Fitting a nanobody to a bacterial ArsR-type protein

The starting design is a nanobody that lays its three binding loops, the CDRs, and part of its framework against a bacterial HTH arsR-type domain-containing protein.

Target sequence: MEQQALQFKALGDLTRLRLAALLAVNGETCVCHLARALGEPDYKISRHLTVLRSAGLVEARRQGTWMHYRLSSAQSDFDQRLREFLREALEGLPVVREDLERMLAKCCEVK

Starting nanobody: EVQLVESGGGLVQPGGSLRLSCAASGSIDSNNPMAWYRQAPGKGRELVAGIFGGRAPIYADSVKGRFTISRDNAKNTLYLQMNSLRPEDTAVYYCAFVLFSSSGPGPEYYWGQGTLVTVSS

Predicted structure:
């Protein structure tokens, strides 16, 4: 039960909940895209992702100079249900829909 | 490798409807987003609508309530139903497959060739 409590505490923040939702919907994502989606500086988003990582909710992978994050693999029924909740319950909320739109829209101002 | 082919564009009167299709082939992950973008002459390419892994779609404000995006994973086909068309919807419409797992500052795009939609009386 201690790990589950840490995970709920980590998700008890608006920014971290948004990050978890984006990772659940999109899968592995570079920190730069997450920061752009939320409209926050990279360093601030990285700090929030570290909290999620310490709680065992996300994993980090370094690729060149960029850090990529994804939800950790499910290792229990609880983990699987939590991932389903993050994906299915949150993606319809207005703030998350706006985050997703920013991810897609920003890249299209070229030519 | 991913290849995208759009179809369904054409000339239509204001208030009319068109349905665009985008047939995708190659290594397609259903979890990665697909989207429709458009580019009017002399303007930049802009998002019209997007869909993440068959989830609730997102729409640009200018098309909300008029356009509907959908994705058929069994056929690897993305659709855009365009209703109540206006002259300002005139553009080349592009289908895209978007990767946010790419290294670097921007995502990686796979684009189709585009299909022209003209709304004029």
């Amino acid at each position: 039960m201690e790990q589950q409590a840490l995970q709920f505490k980590a998700l008890g923040d608006l920014t971290r909940l948004r990050l978890a939702a984006l990772l659940a919907v999109n899968g592995e994502t570079c920190v730069c895209h997450l920061a752009r989606a939320l409209g926050e500086p990279d360093y601030k988003i990285s700090r929030h992702l570290t909290v999620l990582r310490s709680a065992g909710l996300v994993e980090a992978r370094r690729q060149g100079t960029w850090m990529h994050y994804r939800l950790s693999s499910a290792q229990s029924d609880f983990d699987q249900r939590l991932r389903e909740f993050l994906r299915e319950a949150l993606e319809g909320l207005p703030v998350v829909r706006e985050d997703l739109e920013r991810m897609l829209a920003k890249c299209c101002e070229v030519k | 490798e991913v290849q995208l082919v759009e179809s369904g564009g054409g000339l239509v009167q204001p208030g009319g409807s068109l349905r665009l299709s985008c047939a995708a082939s190659g290594s397609i992950d259903s979890n990665n987003p697909m989207a429709w973008y458009r580019q009017a002459p002399g303007k930049g390419r802009e998002l019209v609508a997007g869909i993440f892994g068959g989830r609730a779609p997102i729409y640009a404000d200018s098309v909300k309530g008029r356009f509907t995006i959908s994705r058929d994973n069994a056929k690897n086909t993305l659709y855009l139903q365009m209703n109540s068309l206006r002259p300002e919807d005139t553009a080349v419409y592009y289908c895209a497959f978007v990767l946010f797992s790419s290294s670097g500052p921007g995502p990686e795009y796979y684009w189709g060739q585009g299909t022209l939609v003209t709304v004029s009386s």

Numbering runs sequentially along each chain and follows no antibody scheme. Binder P33, L47, F52 and F100 gather around target L104, whose backbone hydrogen-bonds to framework Y37. CDR2 also covers target V25, N26, L100 and E101, and its R55 forms a salt bridge with target E91. CDR3 stretches across target C30, H33, R36, W66 and H68.

All structures here are computed, and every verdict on binding is a prediction drawn from scoring a modeled interface. Each round makes substitutions in the template, the best nanobody so far, and only an improvement replaces it.

Round 1. What does A56T do in CDR2?

Prediction: It comes out ahead and enters the template. Alanine only grazes target E91, whereas threonine packs against it and adds a hydrogen bond, although binder R55 stops packing there. The larger, branched side chain probably reaches surface that alanine leaves uncovered.

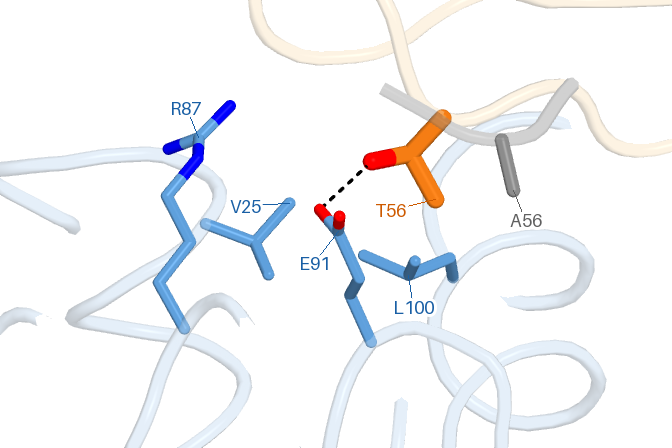
A56T is shown with the old side chain in gray, the new one in orange, and target V25, R87, E91 and L100 in blue. Here and below, any dashes link polar atoms that lie close in one sampled model; a bond that most other predictions lack is treated as absent in the text.

Round 2. How does A35M in CDR1 fare together with G50A in CDR2?

Prediction: The pair underperforms in silico and is dropped. Both original residues lie at the edge of target L104. Methionine now packs against it, while alanine adds little. Binder Y37 moves its hydrogen bond from the backbone of target L104 to A105, suggesting that added bulk disturbs the fit.

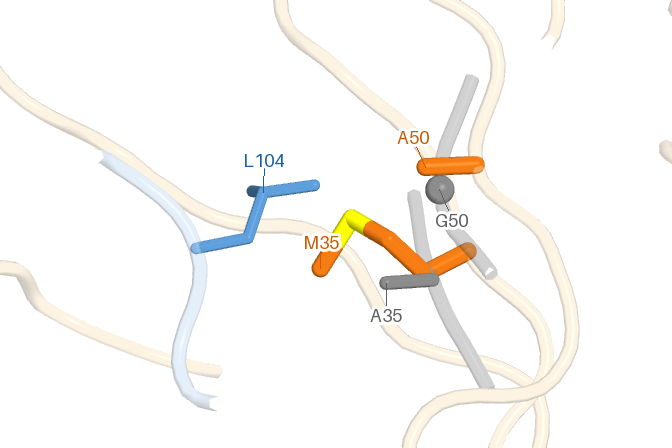
A35M and G50A are shown beside target L104.

Round 3. What happens when G106E puts an acid in CDR3?

Prediction: It is tolerated without gain, so the template stands. Glycine skims target H33. Glutamate rests against target K106 but also approaches the negative E109, so attraction and repulsion may cancel.

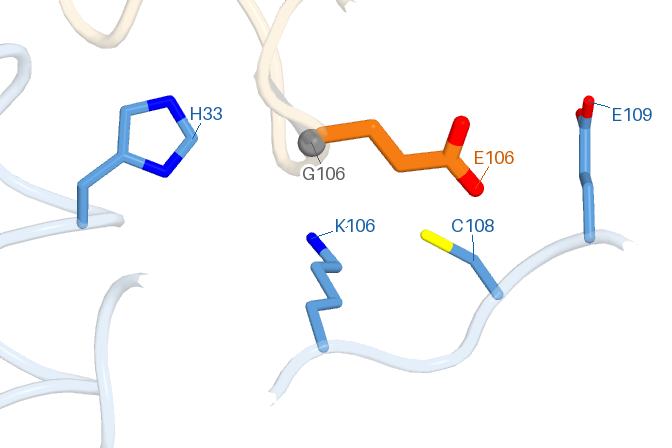
G106E is shown with target H33, K106, C108 and E109.

Round 4. And what of a positive charge next door, P105K?

Prediction: The designs are about level by the score, and proline stays. Either residue hydrogen-bonds to target R36 through its backbone, which may explain why the side chain matters little.

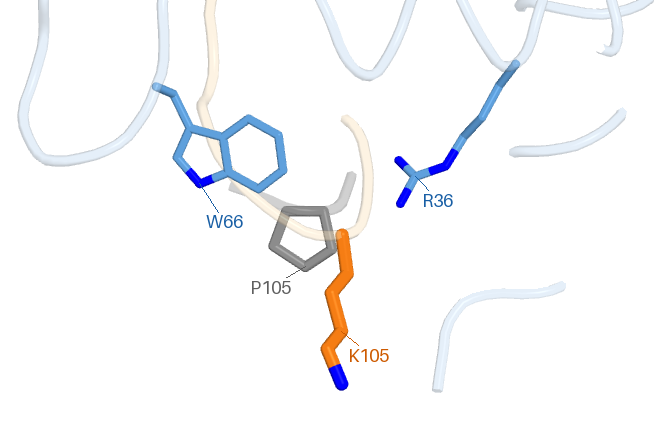
P105K is shown with target R36 and W66.

Round 5. How does CDR2 respond to I58Y?

Prediction: This is expected to be a much weaker binder. Isoleucine lies along target R97, L100, E101 and L104. Tyrosine hydrogen-bonds to E101 but packs only there, and binder F52 loses target V25 and N26. The long ring apparently fits this helix face less well than a compact aliphatic group.

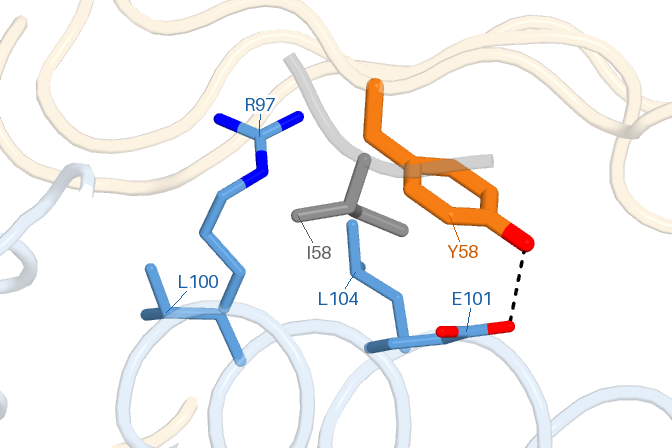
I58Y is shown with target R97, L100, E101 and L104.

Round 6. What follows from two histidines in CDR2, R55H and I58H?

Prediction: The design falls far behind, and the model cannot place it reliably. There are no new contacts to interpret. Losing the arginine's salt bridge to target E91, the isoleucine's helix packing, or both could be responsible.

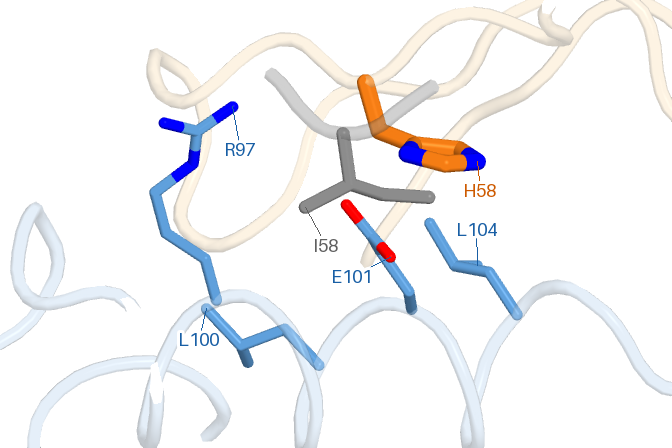
I58H is shown with target R97, L100, E101 and L104.

Round 7. Where do F52Y in CDR2 and F100L in CDR3 leave us?

Prediction: The pair is superior by the score, and both are carried forward. Tyrosine keeps the ring's contacts with target V25, N26, L100 and L104, adds M103, and hydrogen-bonds to the backbone of target L100. The new leucine gives up target L104 but retains N26, H33, M103 and the backbone bond to C30. The added hydroxyl is a plausible cause, though neither substitution is tested alone.

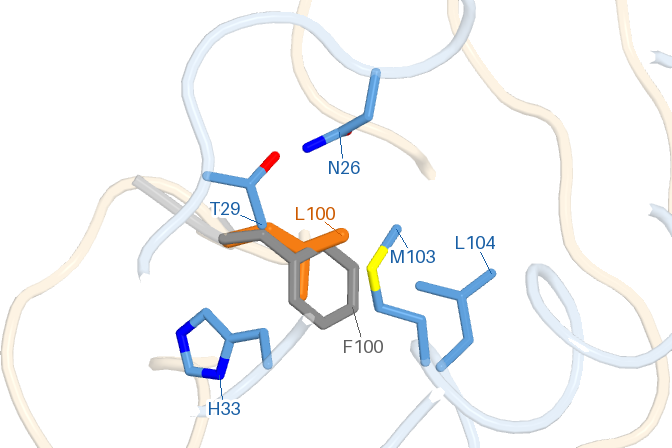
F100L is shown with target N26, T29, H33, M103 and L104.

Round 8. What is the effect of P57V in CDR2?

Prediction: Little changes in silico, and proline remains. Both residues bond to target R97 through the backbone. New interactions elsewhere, including a salt bridge from binder R55 to target E84, bring no net benefit.

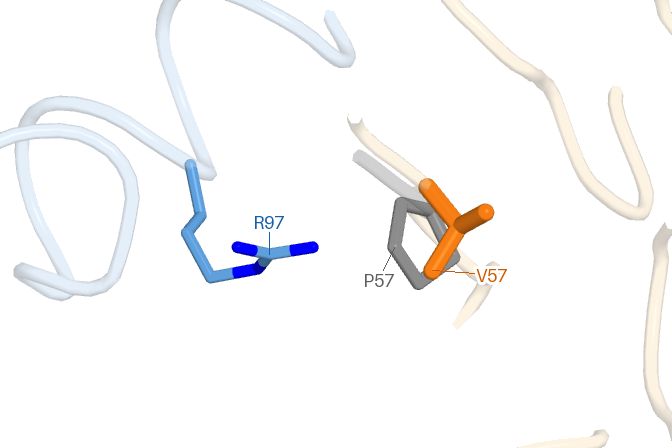
P57V is shown beside target R97.

Round 9. What does L100G mean for the binder's CDR3?

Prediction: It is predicted to be severely damaging. Leucine's packing against target N26, H33 and M103 disappears, as does the backbone bond to C30. Binder P33 also loses target L104. Glycine probably leaves a gap and loosens the loop.

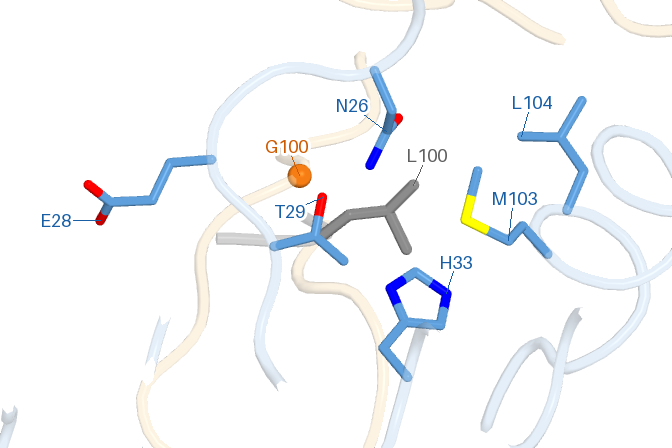
L100G is shown with target N26, E28, T29, H33, M103 and L104.

Round 10. Suppose CDR2 takes Y52A and G53S together?

Prediction: The result is far inferior by the score. Serine finds a hydrogen bond to the backbone of target V25, where glycine has no lasting contact. Alanine, however, merely brushes target V25 and N26, and the new bond seems poor compensation for the ring's broad packing.

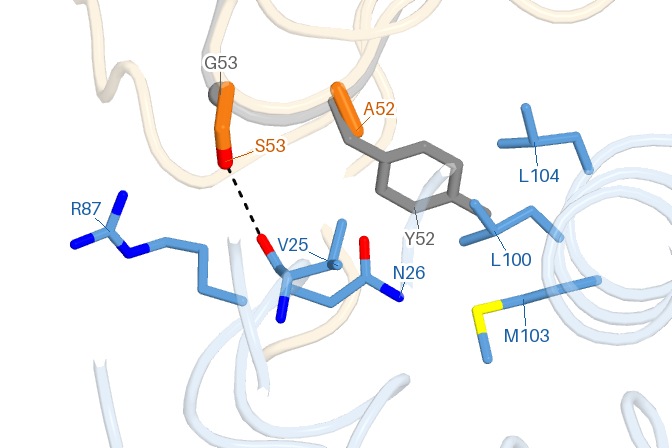
Y52A and G53S are shown with target V25, N26, R87, L100, M103 and L104.

Round 11. How do L100H and S103Y play out in CDR3?

Prediction: They come out behind. Histidine hydrogen-bonds to target N26 but lacks leucine's contacts with C30, H33 and M103. Tyrosine leans on target Q63, giving up serine's hydrogen bonds to Q63 and H68 and its packing against W66. The whole nanobody shifts, so the cost is hard to apportion.

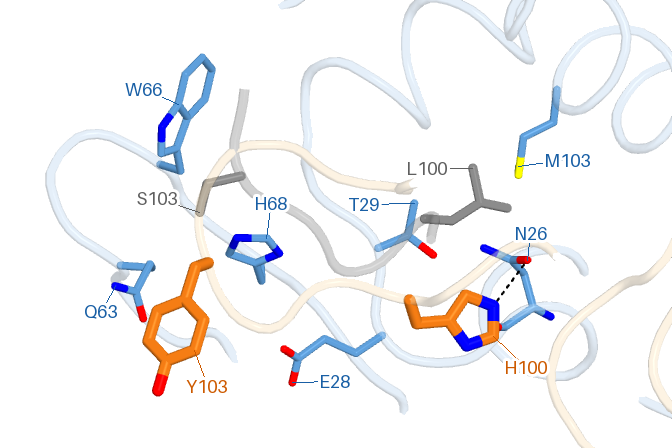
L100H and S103Y are shown with target residues including N26, Q63, W66, H68 and M103.

Round 12. What about G50S on its own?

Prediction: It underperforms badly in silico, with no dependable bound arrangement. Glycine sits just at the edge of target L104, so a polar side chain may crowd that leucine, but no contacts are available to confirm this.

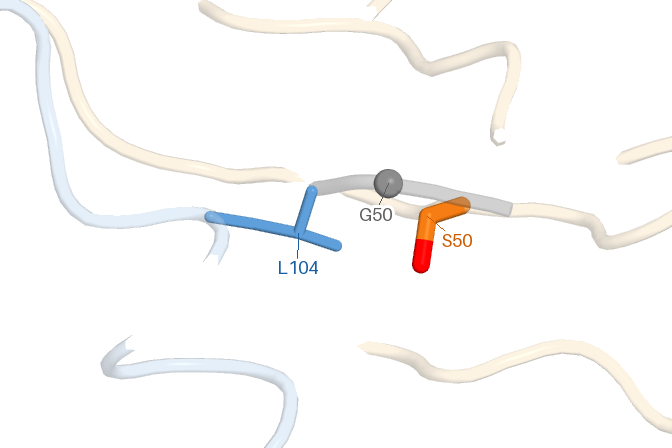
G50S is shown beside target L104.

Round 13. What comes of pairing Y52T with S103L?

Prediction: A much weaker binder is expected. Threonine keeps target V25 and hydrogen-bonds to E91, but abandons N26, L100, M103 and L104. Leucine touches target Q63 and cannot make serine's side-chain hydrogen bonds. Either loss may contribute.

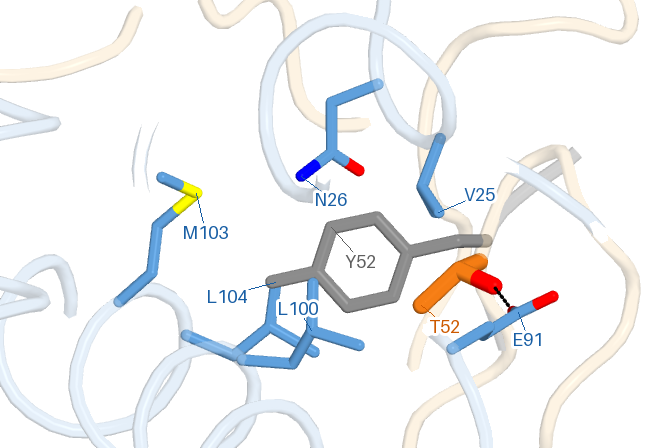
Y52T is shown with target V25, N26, E91, L100, M103 and L104.

Round 14. How does the combination of T56V, I58V and G106E compare?

Prediction: It outperforms the template in silico, and all three are kept. Binder V56 loses threonine's hydrogen bond to target E91 but still packs against V25 and E91 and adds R97, so shape may matter more here than polarity. Binder V58 holds target L100 and E101 while trading L104 for R97. Binder E106, neutral alone earlier, makes only glancing contacts. That points toward the valines without isolating either.

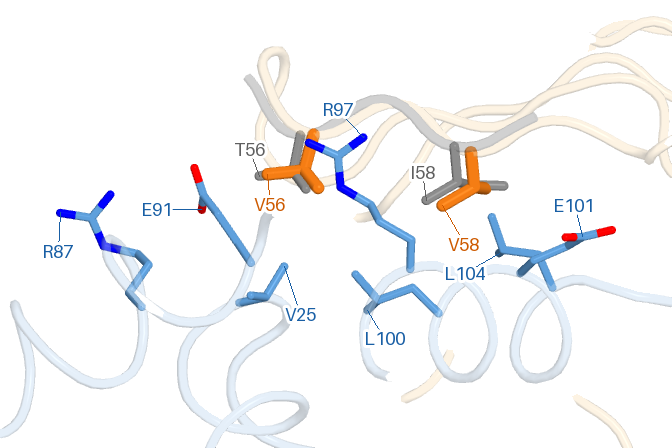
T56V and I58V are shown with target residues including V25, E91, R97, L100, E101 and L104.

Round 15. What would N31K in CDR1 do alongside S103P in CDR3?

Prediction: They are tolerated, with no advantage, and are not retained. Lysine, like asparagine, hardly reaches target N26. Proline loses serine's hydrogen bond to target H68 but nestles against Q63, W66 and H68, perhaps an even exchange.

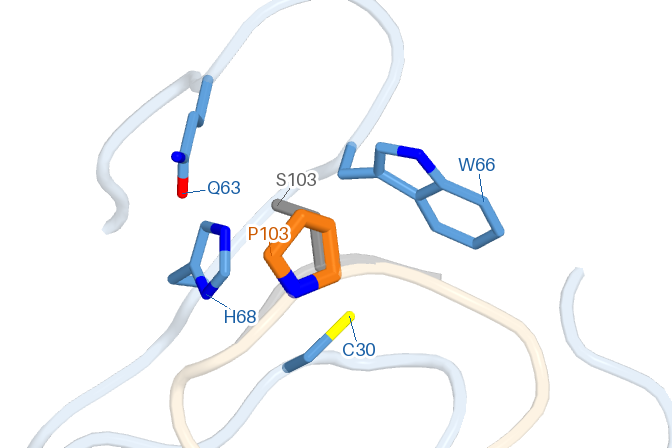
S103P is shown with target C30, Q63, W66 and H68.

Round 16. And if Y52S, V56R and S103F arrive together?

Prediction: They are predicted to be highly damaging, and the complex is too uncertain to read. The substitutions remove the ring lying on target L100, M103 and L104 and enlarge two small contact residues, but their effects cannot be separated.

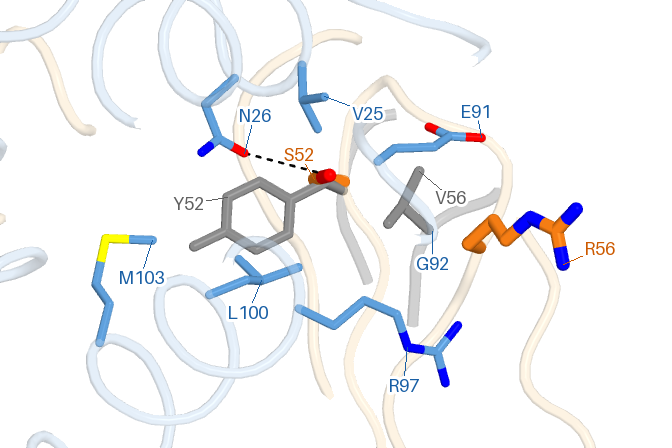
Y52S and V56R are shown with target residues including V25, N26, E91, R97, L100 and M103.

Round 17. What do Y52F and P57T bring to CDR2?

Prediction: The design is inferior by the score. Threonine preserves proline's backbone bond to target R97. Phenylalanine keeps target V25, L100 and L104 but loses N26, M103 and the hydrogen bond to the L100 backbone. This again suggests a role for tyrosine's hydroxyl, although two residues change.

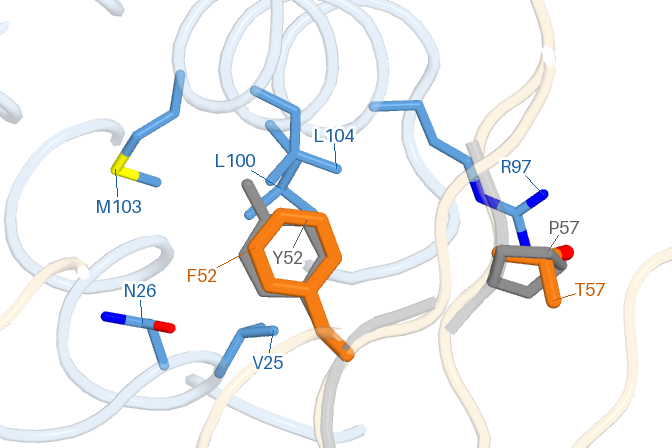
Y52F and P57T are shown with target V25, N26, R97, L100, M103 and L104.

Round 18. How do Y52S and Y59H in CDR2 fare with G104V in CDR3?

Prediction: They come out far behind. Of the ring's contacts, serine retains only packing against target L100. Binder position 59 stays marginal to target E101, and position 104 to target C32 and W66, making the missing ring the likeliest cause.

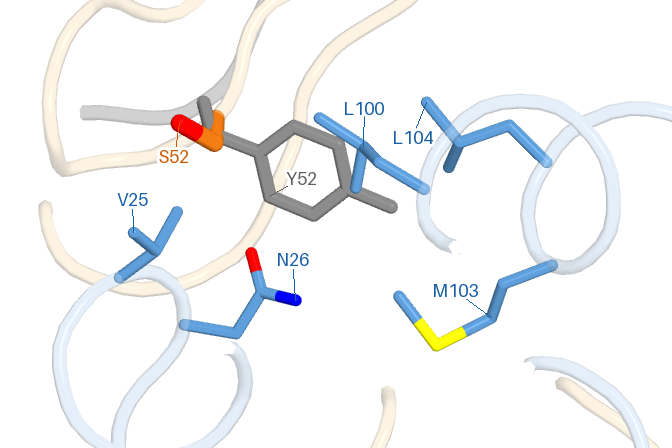
Y52S is shown with target V25, N26, L100, M103 and L104.

Round 19. What does Y59H do alone?

Prediction: It roughly ties with the template, which stays. Neither side chain does more than graze target E101. The previous round's loss therefore probably stems from Y52S, G104V or both.

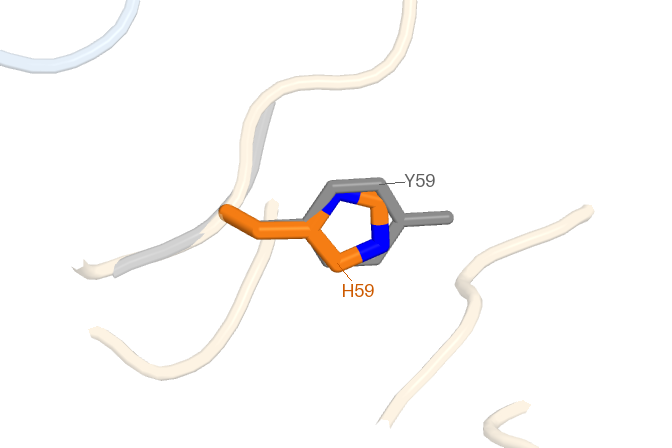
Y59H is shown with no target residue near enough to draw.

The best design is the template from round 14, which is expected to be a far stronger binder than the start and has a confidently modeled interface. It carries F52Y, A56V (by way of threonine), I58V, F100L and G106E.

Final nanobody: EVQLVESGGGLVQPGGSLRLSCAASGSIDSNNPMAWYRQAPGKGRELVAGIYGGRVPVYADSVKGRFTISRDNAKNTLYLQMNSLRPEDTAVYYCAFVLLSSSGPEPEYYWGQGTLVTVSS

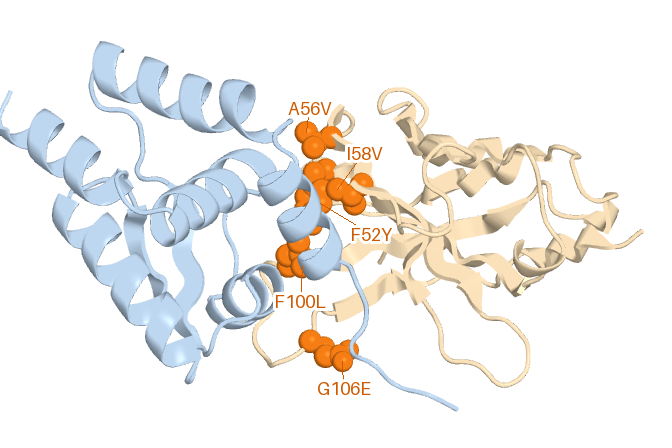
The final complex is shown with the target in pale blue, the binder in pale orange, and side chains that differ from the start as orange spheres.

So what does this target want from a binder? The predictions favor close packing over target V25, N26, L100, M103 and L104. At binder position 52 they prefer tyrosine, which spans that patch and hydrogen-bonds to its backbone. They favor compact, branched side chains at binder 56 and 58, and a substantial hydrophobic residue such as leucine at binder 100, with its backbone bonded to target C30. Binder P33, Y37, L47 and V98 complete the enclosure of target L104.

Near target W66 and H68, serine or proline at binder 103 is accommodated, while larger residues appear only in combinations that fall behind. Binder positions 57, 59, 105 and 106, which make backbone or peripheral contacts, tolerate the single substitutions tried.

The predictions argue against small residues at binder 52, glycine at 100, aromatic rings at 58, and added bulk at G50. A new hydrogen bond does not appear to repay the loss of broad packing on this surface.